The target was Arylesterase.

Target sequence: MKKIILFGDSIFNGFRNGQDTDLATNLFQKGLKDYAQVKNISKSGATTVEALDYLHLIPQKRDLVVVEYGNNDAATGWGIRPERYEQNLNEILTKIGKAIVVGLCYPDPTNSEINQFYGDKRLDLFNDIAKRVAAKHSAQFVDILPAFRKLTDISTYYQKDGQHLTDKGNEFLVNQILPAIKKELD

Starting minibinder sequence: MFREATRGELEVELPSGRRVVSFRVVRDPDATEAENDHVVFKDLGLTATDRAEAQAQILARAR

The predicted pose of the binder on its target:
Amino acid sequence: MKKIILFGDSIFNGFRNGQDTDLATNLFQKGLKDYAQVKNISKSGATTVEALDYLHLIPQKRDLVVVEYGNNDAATGWGIRPERYEQNLNEILTKIGKAIVVGLCYPDPTNSEINQFYGDKRLDLFNDIAKRVAAKHSAQFVDILPAFRKLTDISTYYQKDGQHLTDKGNEFLVNQILPAIKKELD
Amino acid sequence: MFREATRGELEVELPSGRRVVSFRVVRDPDATEAENDHVVFKDLGLTATDRAEAQAQILARAR
Repeated sequence: MKKIILFGDSIFNGFRNGQDTDLATNLFQKGLKDYAQVKNISKSGATTVEALDYLHLIPQKRDLVVVEYGNNDAATGWGIRPERYEQNLNEILTKIGKAIVVGLCYPDPTNSEINQFYGDKRLDLFNDIAKRVAAKHSAQFVDILPAFRKLTDISTYYQKDGQHLTDKGNEFLVNQILPAIKKELD
Repeated sequence: MFREATRGELEVELPSGRRVVSFRVVRDPDATEAENDHVVFKDLGLTATDRAEAQAQILARAR
């Protein structure tokens, strides 16, 4: 049985009402049925700085790591420089081997509080970094930024904070990623 | 390359109220002084505005 490691932030943790949930993990597991076992080691609130500290949590016996970091890195109020995001993501992918890289979510554009921290140009910049780094390491890139950006009624995919996903948002996210996982597993 | 500069707990005054935040400050040696540090939080119950304000207060105290 294949072993898939989810290695991301609050977006992978089904975060809501101040706490992590198993929602995203359960959706991935349902979509993979008995092809694979899903283990989620994601840390809510994390940037790639924290991700480097968490590499030791990745089981040595694993078949694929799904990497999802970037929204916290890109936030103007608590993020990091784009050059450092690029360096960190390169180091992560070098150390973990076989991976899929998931791009950035597009926070709710109708939420004025969250939009203070996420400009379109900065989101595009960090997403392009993730895409280039994934390509450099021959990792599939799941480009969710334009997928979210194209949604009709995008606010229904986000909670009131404009940052974290509703159940509908989690389903959409997992459905964007599952085909890439199935491709990597054969 | 980021390196840990300090860690601790700080009582911060936030838009949502007062709280104690556990943190690490890590330094980016390649950034300007204003951008040298990144704050790693252990309290995940913060709104975006609270998170940004907490980081600003932590960085001001770490100087």

All structures and effects on binding described here were computed rather than measured, and may be mistaken.

The first mutant combined L44T and R51N. Binder Leu44 had rested against target Phe15 and Ser44, while binder Arg51 lay against target Trp78 and hydrogen-bonded to Asn72 and the Gly45 backbone. The pair was predicted to diminish binding greatly. No reliable bound arrangement emerged, and the two mutations' effects could not be separated.

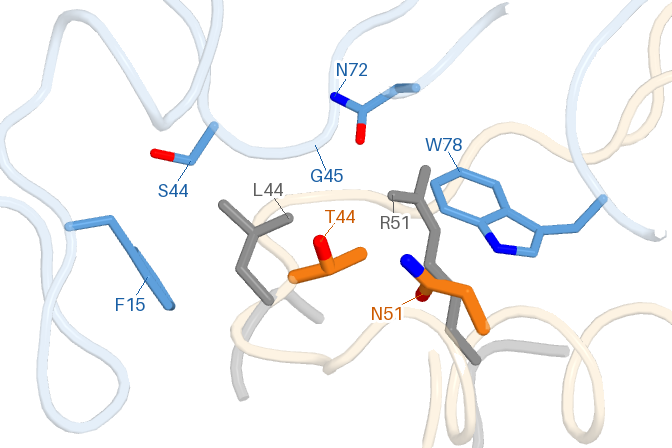
R51N and L44T near target Phe15, Ser44, Asn72 and Trp78, with old side chains gray, new ones orange and target residues blue. Throughout, dashed lines are the polar contacts of just the one model drawn; the text follows the consensus of the predictions, so the two can differ.

L44M alone replaced the leucine that touched target Phe15 and Ser44. By the score, this mutant was inferior to the starting sequence, still the working design. Methionine reached target Ser44 and Gly45 but left Phe15, suggesting that branched leucine fitted the aromatic ring better.

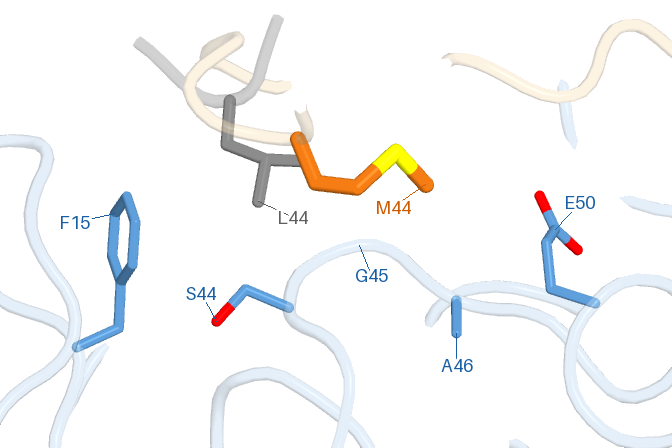
L44M beside target Phe15, Ser44 and Gly45.

L44R changed the same leucine, together with A52K at a helix alanine that touched target Gly77 and Phe117. Predicted binding diminished. Binder Lys52 kept the alanine's contacts, whereas Arg44 lost target Phe15 and came close to target Lys43. Lost hydrophobic contact and repulsion between positive charges were plausible causes, though neither mutation was tested alone.

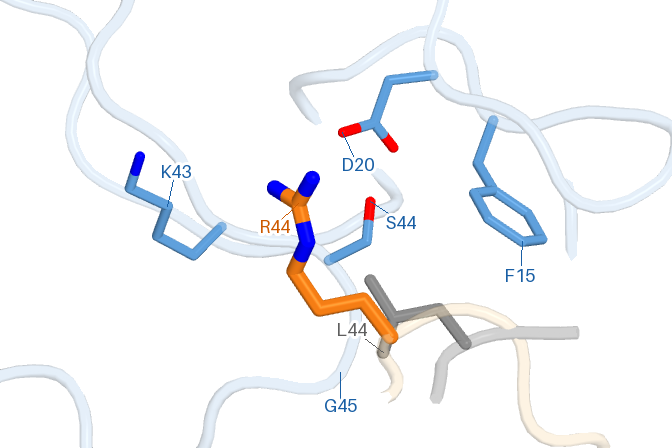
L44R with target Phe15, Lys43 and Ser44.

D30E lengthened a binder loop aspartate that formed a salt bridge with target Arg84. The score was essentially unchanged, and the mutation was not kept. Glutamate made no lasting contact with the target, so that salt bridge probably contributed little.

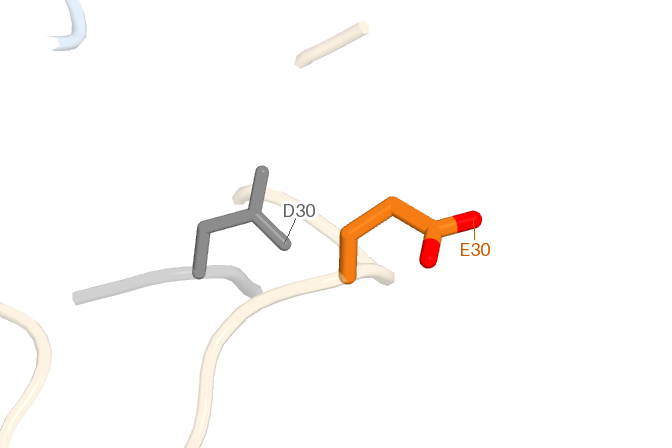
D30E, with the old binder laid onto the new pose and no target residue near enough to draw.

D28W and R51E came together. Binder Asp28 had formed salt bridges with target Arg81 and Arg84, and binder Arg51 had engaged target Gly45, Asn72 and Trp78. The mutant was far inferior by the score and could not be placed on the target with confidence. Removing the salt bridges, reversing the charge at position 51, or both could have been responsible.

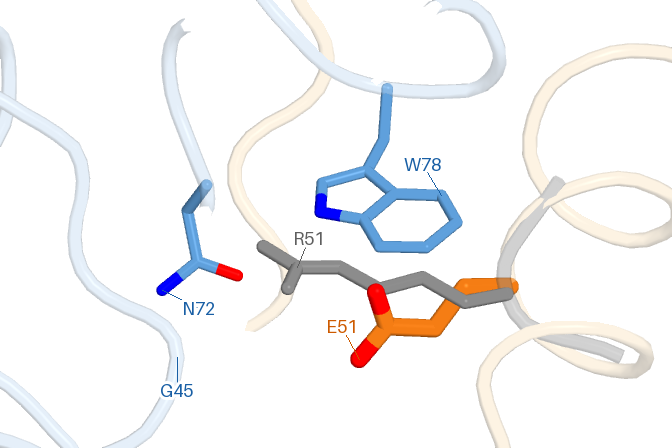
R51E laid onto the earlier design's pose, near target Gly45, Asn72 and Trp78.

R51H changed only the arginine that met target Gly45, Asn72 and Trp78. It was predicted to diminish binding. Histidine still touched Trp78 but made neither hydrogen bond, and binder His38 lost its hydrogen bond to target Glu50. A shorter, mostly neutral side chain may have been a poor match for a site near that glutamate.

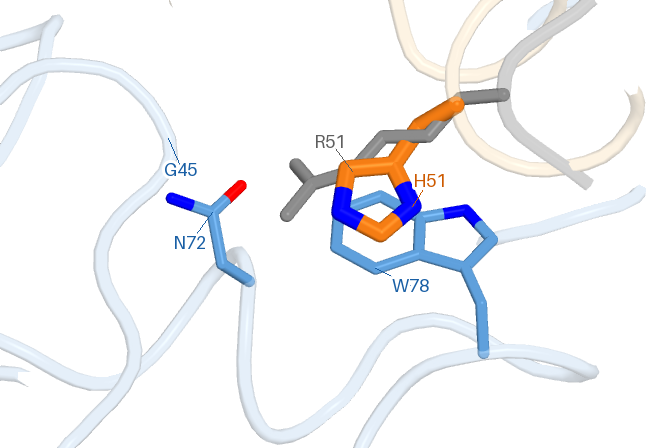
R51H with target Gly45, Asn72 and Trp78.

E35Y replaced a binder loop glutamate that only grazed target Arg81. The result was inferior by the score. Tyrosine made equally little contact, while binder Arg51 lost its hydrogen bond to target Asn72. The glutamate may have offered longer-range attraction to Arg81, but the local contacts did not explain the result.

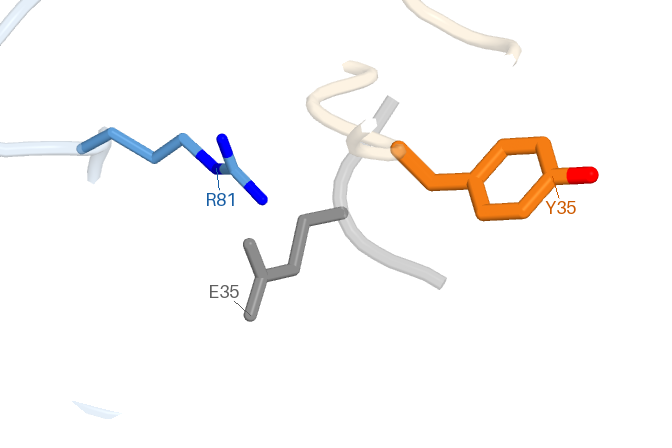
E35Y near target Arg81.

Q55R altered a binder helix glutamine that lay against target Trp78. This mutation was predicted to boost binding and entered the working design. Arginine kept the tryptophan contact, and binder His38 gained packing against target Glu50. A positive guanidinium group can interact favorably with an indole ring, which may explain the gain.

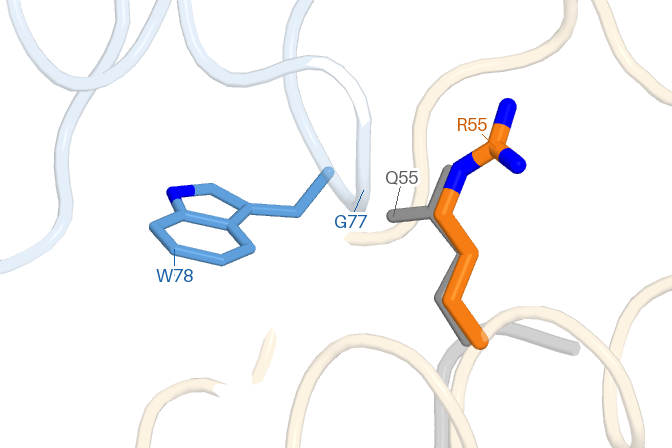
Q55R beside target Gly77 and Trp78.

R3N changed a binder loop arginine that had no persistent target contact. The mutant was superior by the score and became the working design, retaining Q55R. Asn3 also stayed out of contact. Elsewhere, the binder's Arg27 backbone hydrogen-bonded to target Arg84 and its Ala31 met target Arg81, while its Asp30 lost the salt bridge to Arg84. The benefit seemed indirect, perhaps from presenting less positive charge to these target arginines.

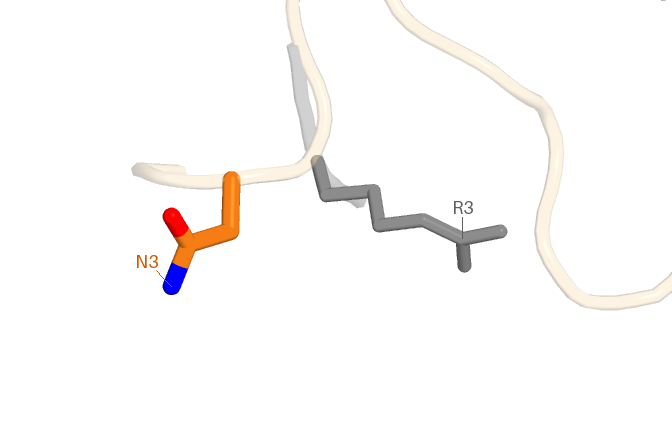
R3N, with the old binder laid onto the new pose and no target residue within drawing range.

V26E put an acid in place of a binder strand valine that touched target Val49. Predicted binding diminished sharply. Glutamate still reached Val49 but sat close to target Asp53. It probably paid both for placing a charge against a hydrophobic side chain and for approaching another carboxylate.

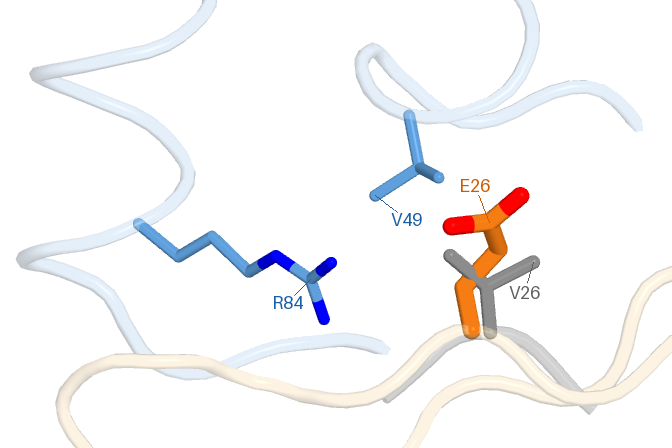
V26E with target Val49 and Arg84.

V40K replaced another binder strand valine, this one resting on target Glu50. By the score it was inferior. Lysine touched target Gly45 and Glu50 without forming a salt bridge, and hydrogen bonds from binder His38 to target Thr47 and from binder Arg51 to target Gly45 disappeared. The longer side chain may have unsettled its neighbors.

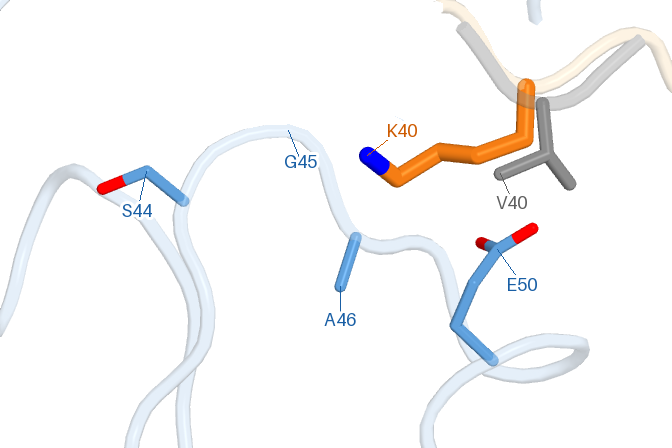
V40K near target Ser44, Gly45 and Glu50.

P29W and L44F introduced two aromatic residues. Binder Pro29 had just brushed target Arg84, and binder Leu44 had contacted target Phe15 and Ser44. Together they were predicted to diminish binding greatly. Trp29 found no stable partner and Phe44 kept the leucine's, but the binder helix lost contacts with target Trp78 and Glu113. Added bulk or loss of the proline's rigidity might have shifted the fit.

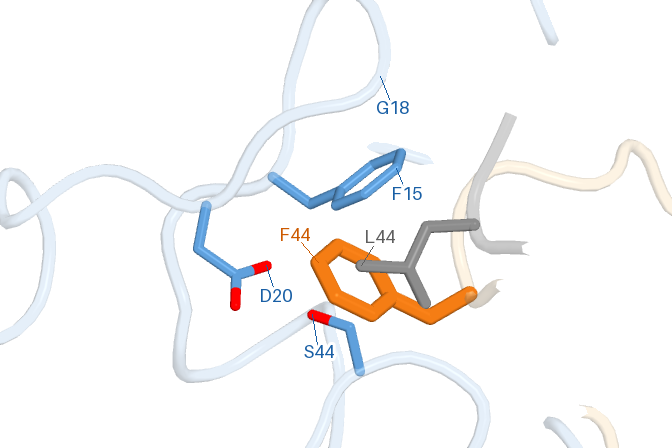
L44F among target Phe15, Gly18, Asp20 and Ser44.

A48T and A52I enlarged two binder helix alanines. Ala48 had touched target Trp78, Glu113 and Phe117, and Ala52 had touched target Gly77 and Phe117. This mutant proved far inferior by the score. Thr48 lost Glu113 and Ile52 added Trp78, while contacts with target Arg81 and Thr47 vanished elsewhere. One or both β-branched side chains, which helices tend to disfavor, may have been too large for this close approach.

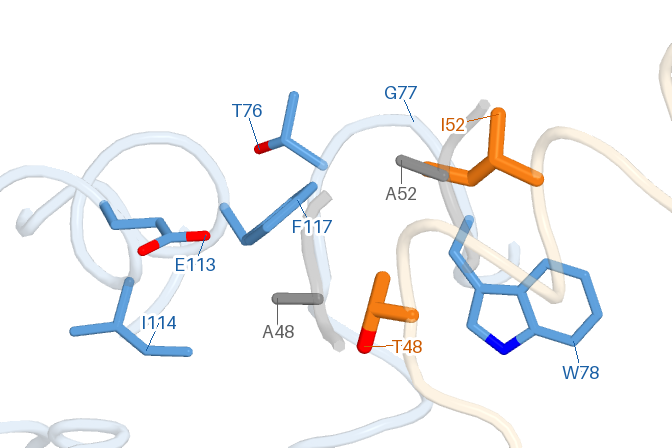
A52I and A48T with target Gly77, Trp78, Glu113 and Phe117.

N36Y exchanged a binder loop asparagine that leaned on target Arg81. It was predicted to diminish binding by a wide margin. Tyrosine still met Arg81, but binder Ala31 no longer did, and binder Thr49 lost packing and a backbone hydrogen bond with target Glu113. Accommodating the ring may have displaced the binder.

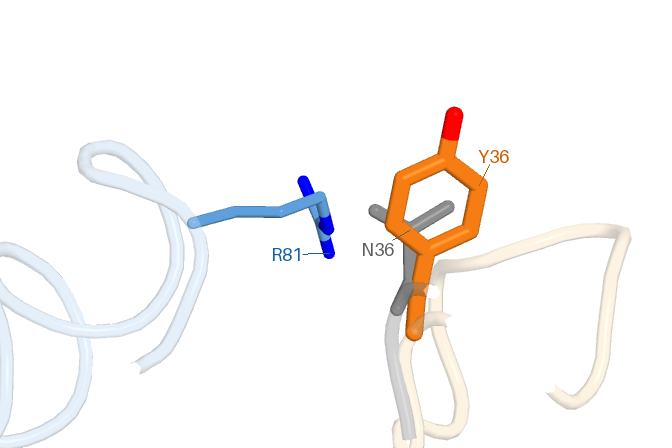
N36Y beside target Arg81.

N36D gave the same Arg81-facing position an acid of nearly identical size. Predicted binding stayed about level, and the working design kept asparagine. Aspartate touched target Arg81 without a salt bridge. Taken with the tyrosine result, this suggested that size mattered more than charge here.

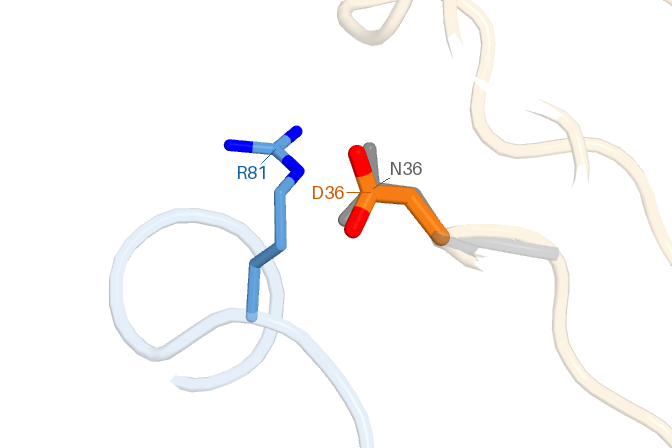
N36D beside target Arg81.

M1H changed the binder's first residue, which had no regular partner on the target. The mutant was comparable by the score and was not carried forward. Histidine reached target Leu52, but this contact at the chain's end apparently added little.

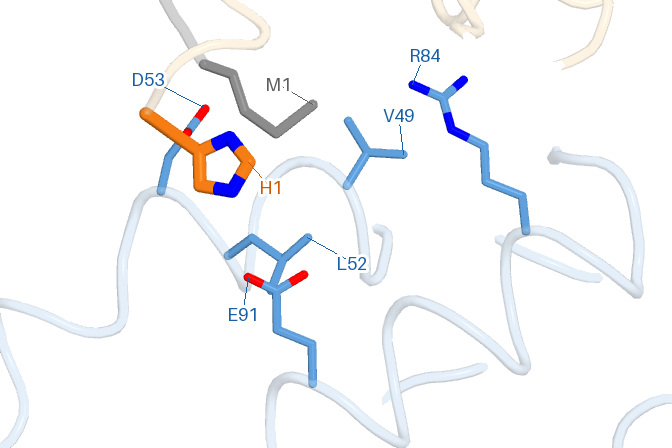
M1H near target Val49, Leu52 and Asp53.

A34P was paired with R51K. Binder Ala34 sat in a loop without sustained target contact, while binder Arg51 touched target Trp78 and hydrogen-bonded to target Gly45 and Asn72. The pair was predicted to boost binding, and both joined the working design. Pro34 remained out of contact, Lys51 kept only Trp78, and binder Thr49 gained target Phe117. The arginine's hydrogen bonds thus appeared dispensable here. Lysine may have preserved a useful reach and charge that histidine lacked, and proline may have stiffened the loop, but neither could be credited alone.

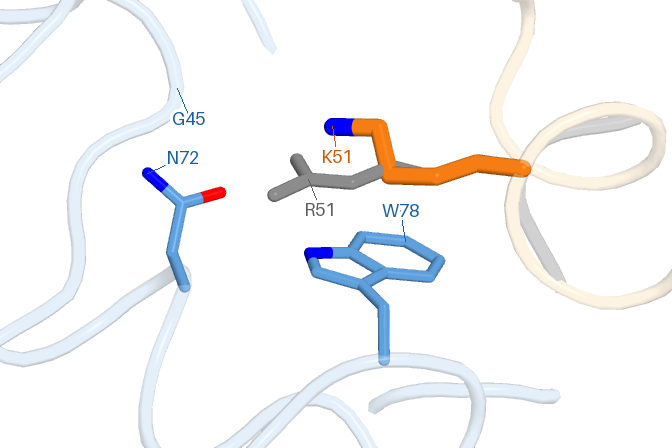
R51K with target Gly45, Asn72 and Trp78.

The best design overall carried R3N, A34P, R51K and Q55R. It was far superior to the start by the score, and its interface was predicted with confidence.

Final sequence: MFNEATRGELEVELPSGRRVVSFRVVRDPDATEPENDHVVFKDLGLTATDKAEARAQILARAR

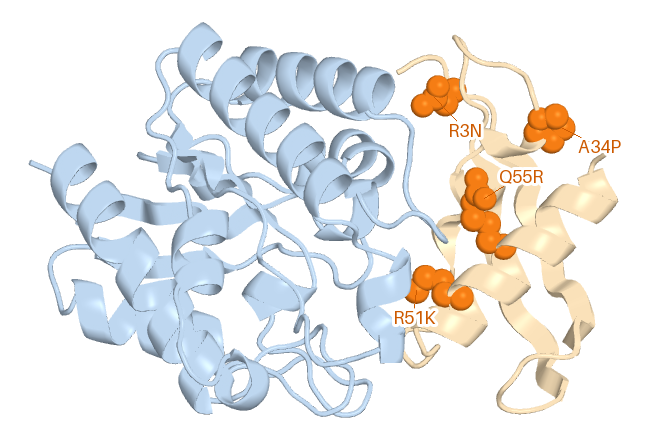
The whole final complex, with the target pale blue, the binder pale orange and side chains that differ from the start as orange spheres.

The predictions favored a binder helix lying close against target Gly77, Trp78 and Phe117. That helix did best with alanines at 48 and 52 and long, positive side chains at 51 and 55 beside the tryptophan, while its Thr49 hydrogen-bonded to target Glu113. Leucine was preferred at binder position 44, against target Phe15, although only methionine was tested there in isolation. On the binder's strands, compact hydrophobic valines were favored at 26 and 40, against target Val49 and Glu50. Binder His38 hydrogen-bonded to target Thr47 and Glu50, and binder Arg24 paired with target Asp53, though neither was varied. Facing target Arg81 and Arg84, the favored binder loop kept acids at 28 and 35 and a small polar residue at 36.

The predictions argued against like charges beside target Asp53 or, less certainly, Lys43. In the binder they disfavored lysine at 40, histidine at 51, a large ring at 36, and enlarging both helix alanines at once. Positions outside the interface also deserved attention, since replacing binder Arg3 with a neutral residue boosted predicted binding without giving it any steady contact of its own.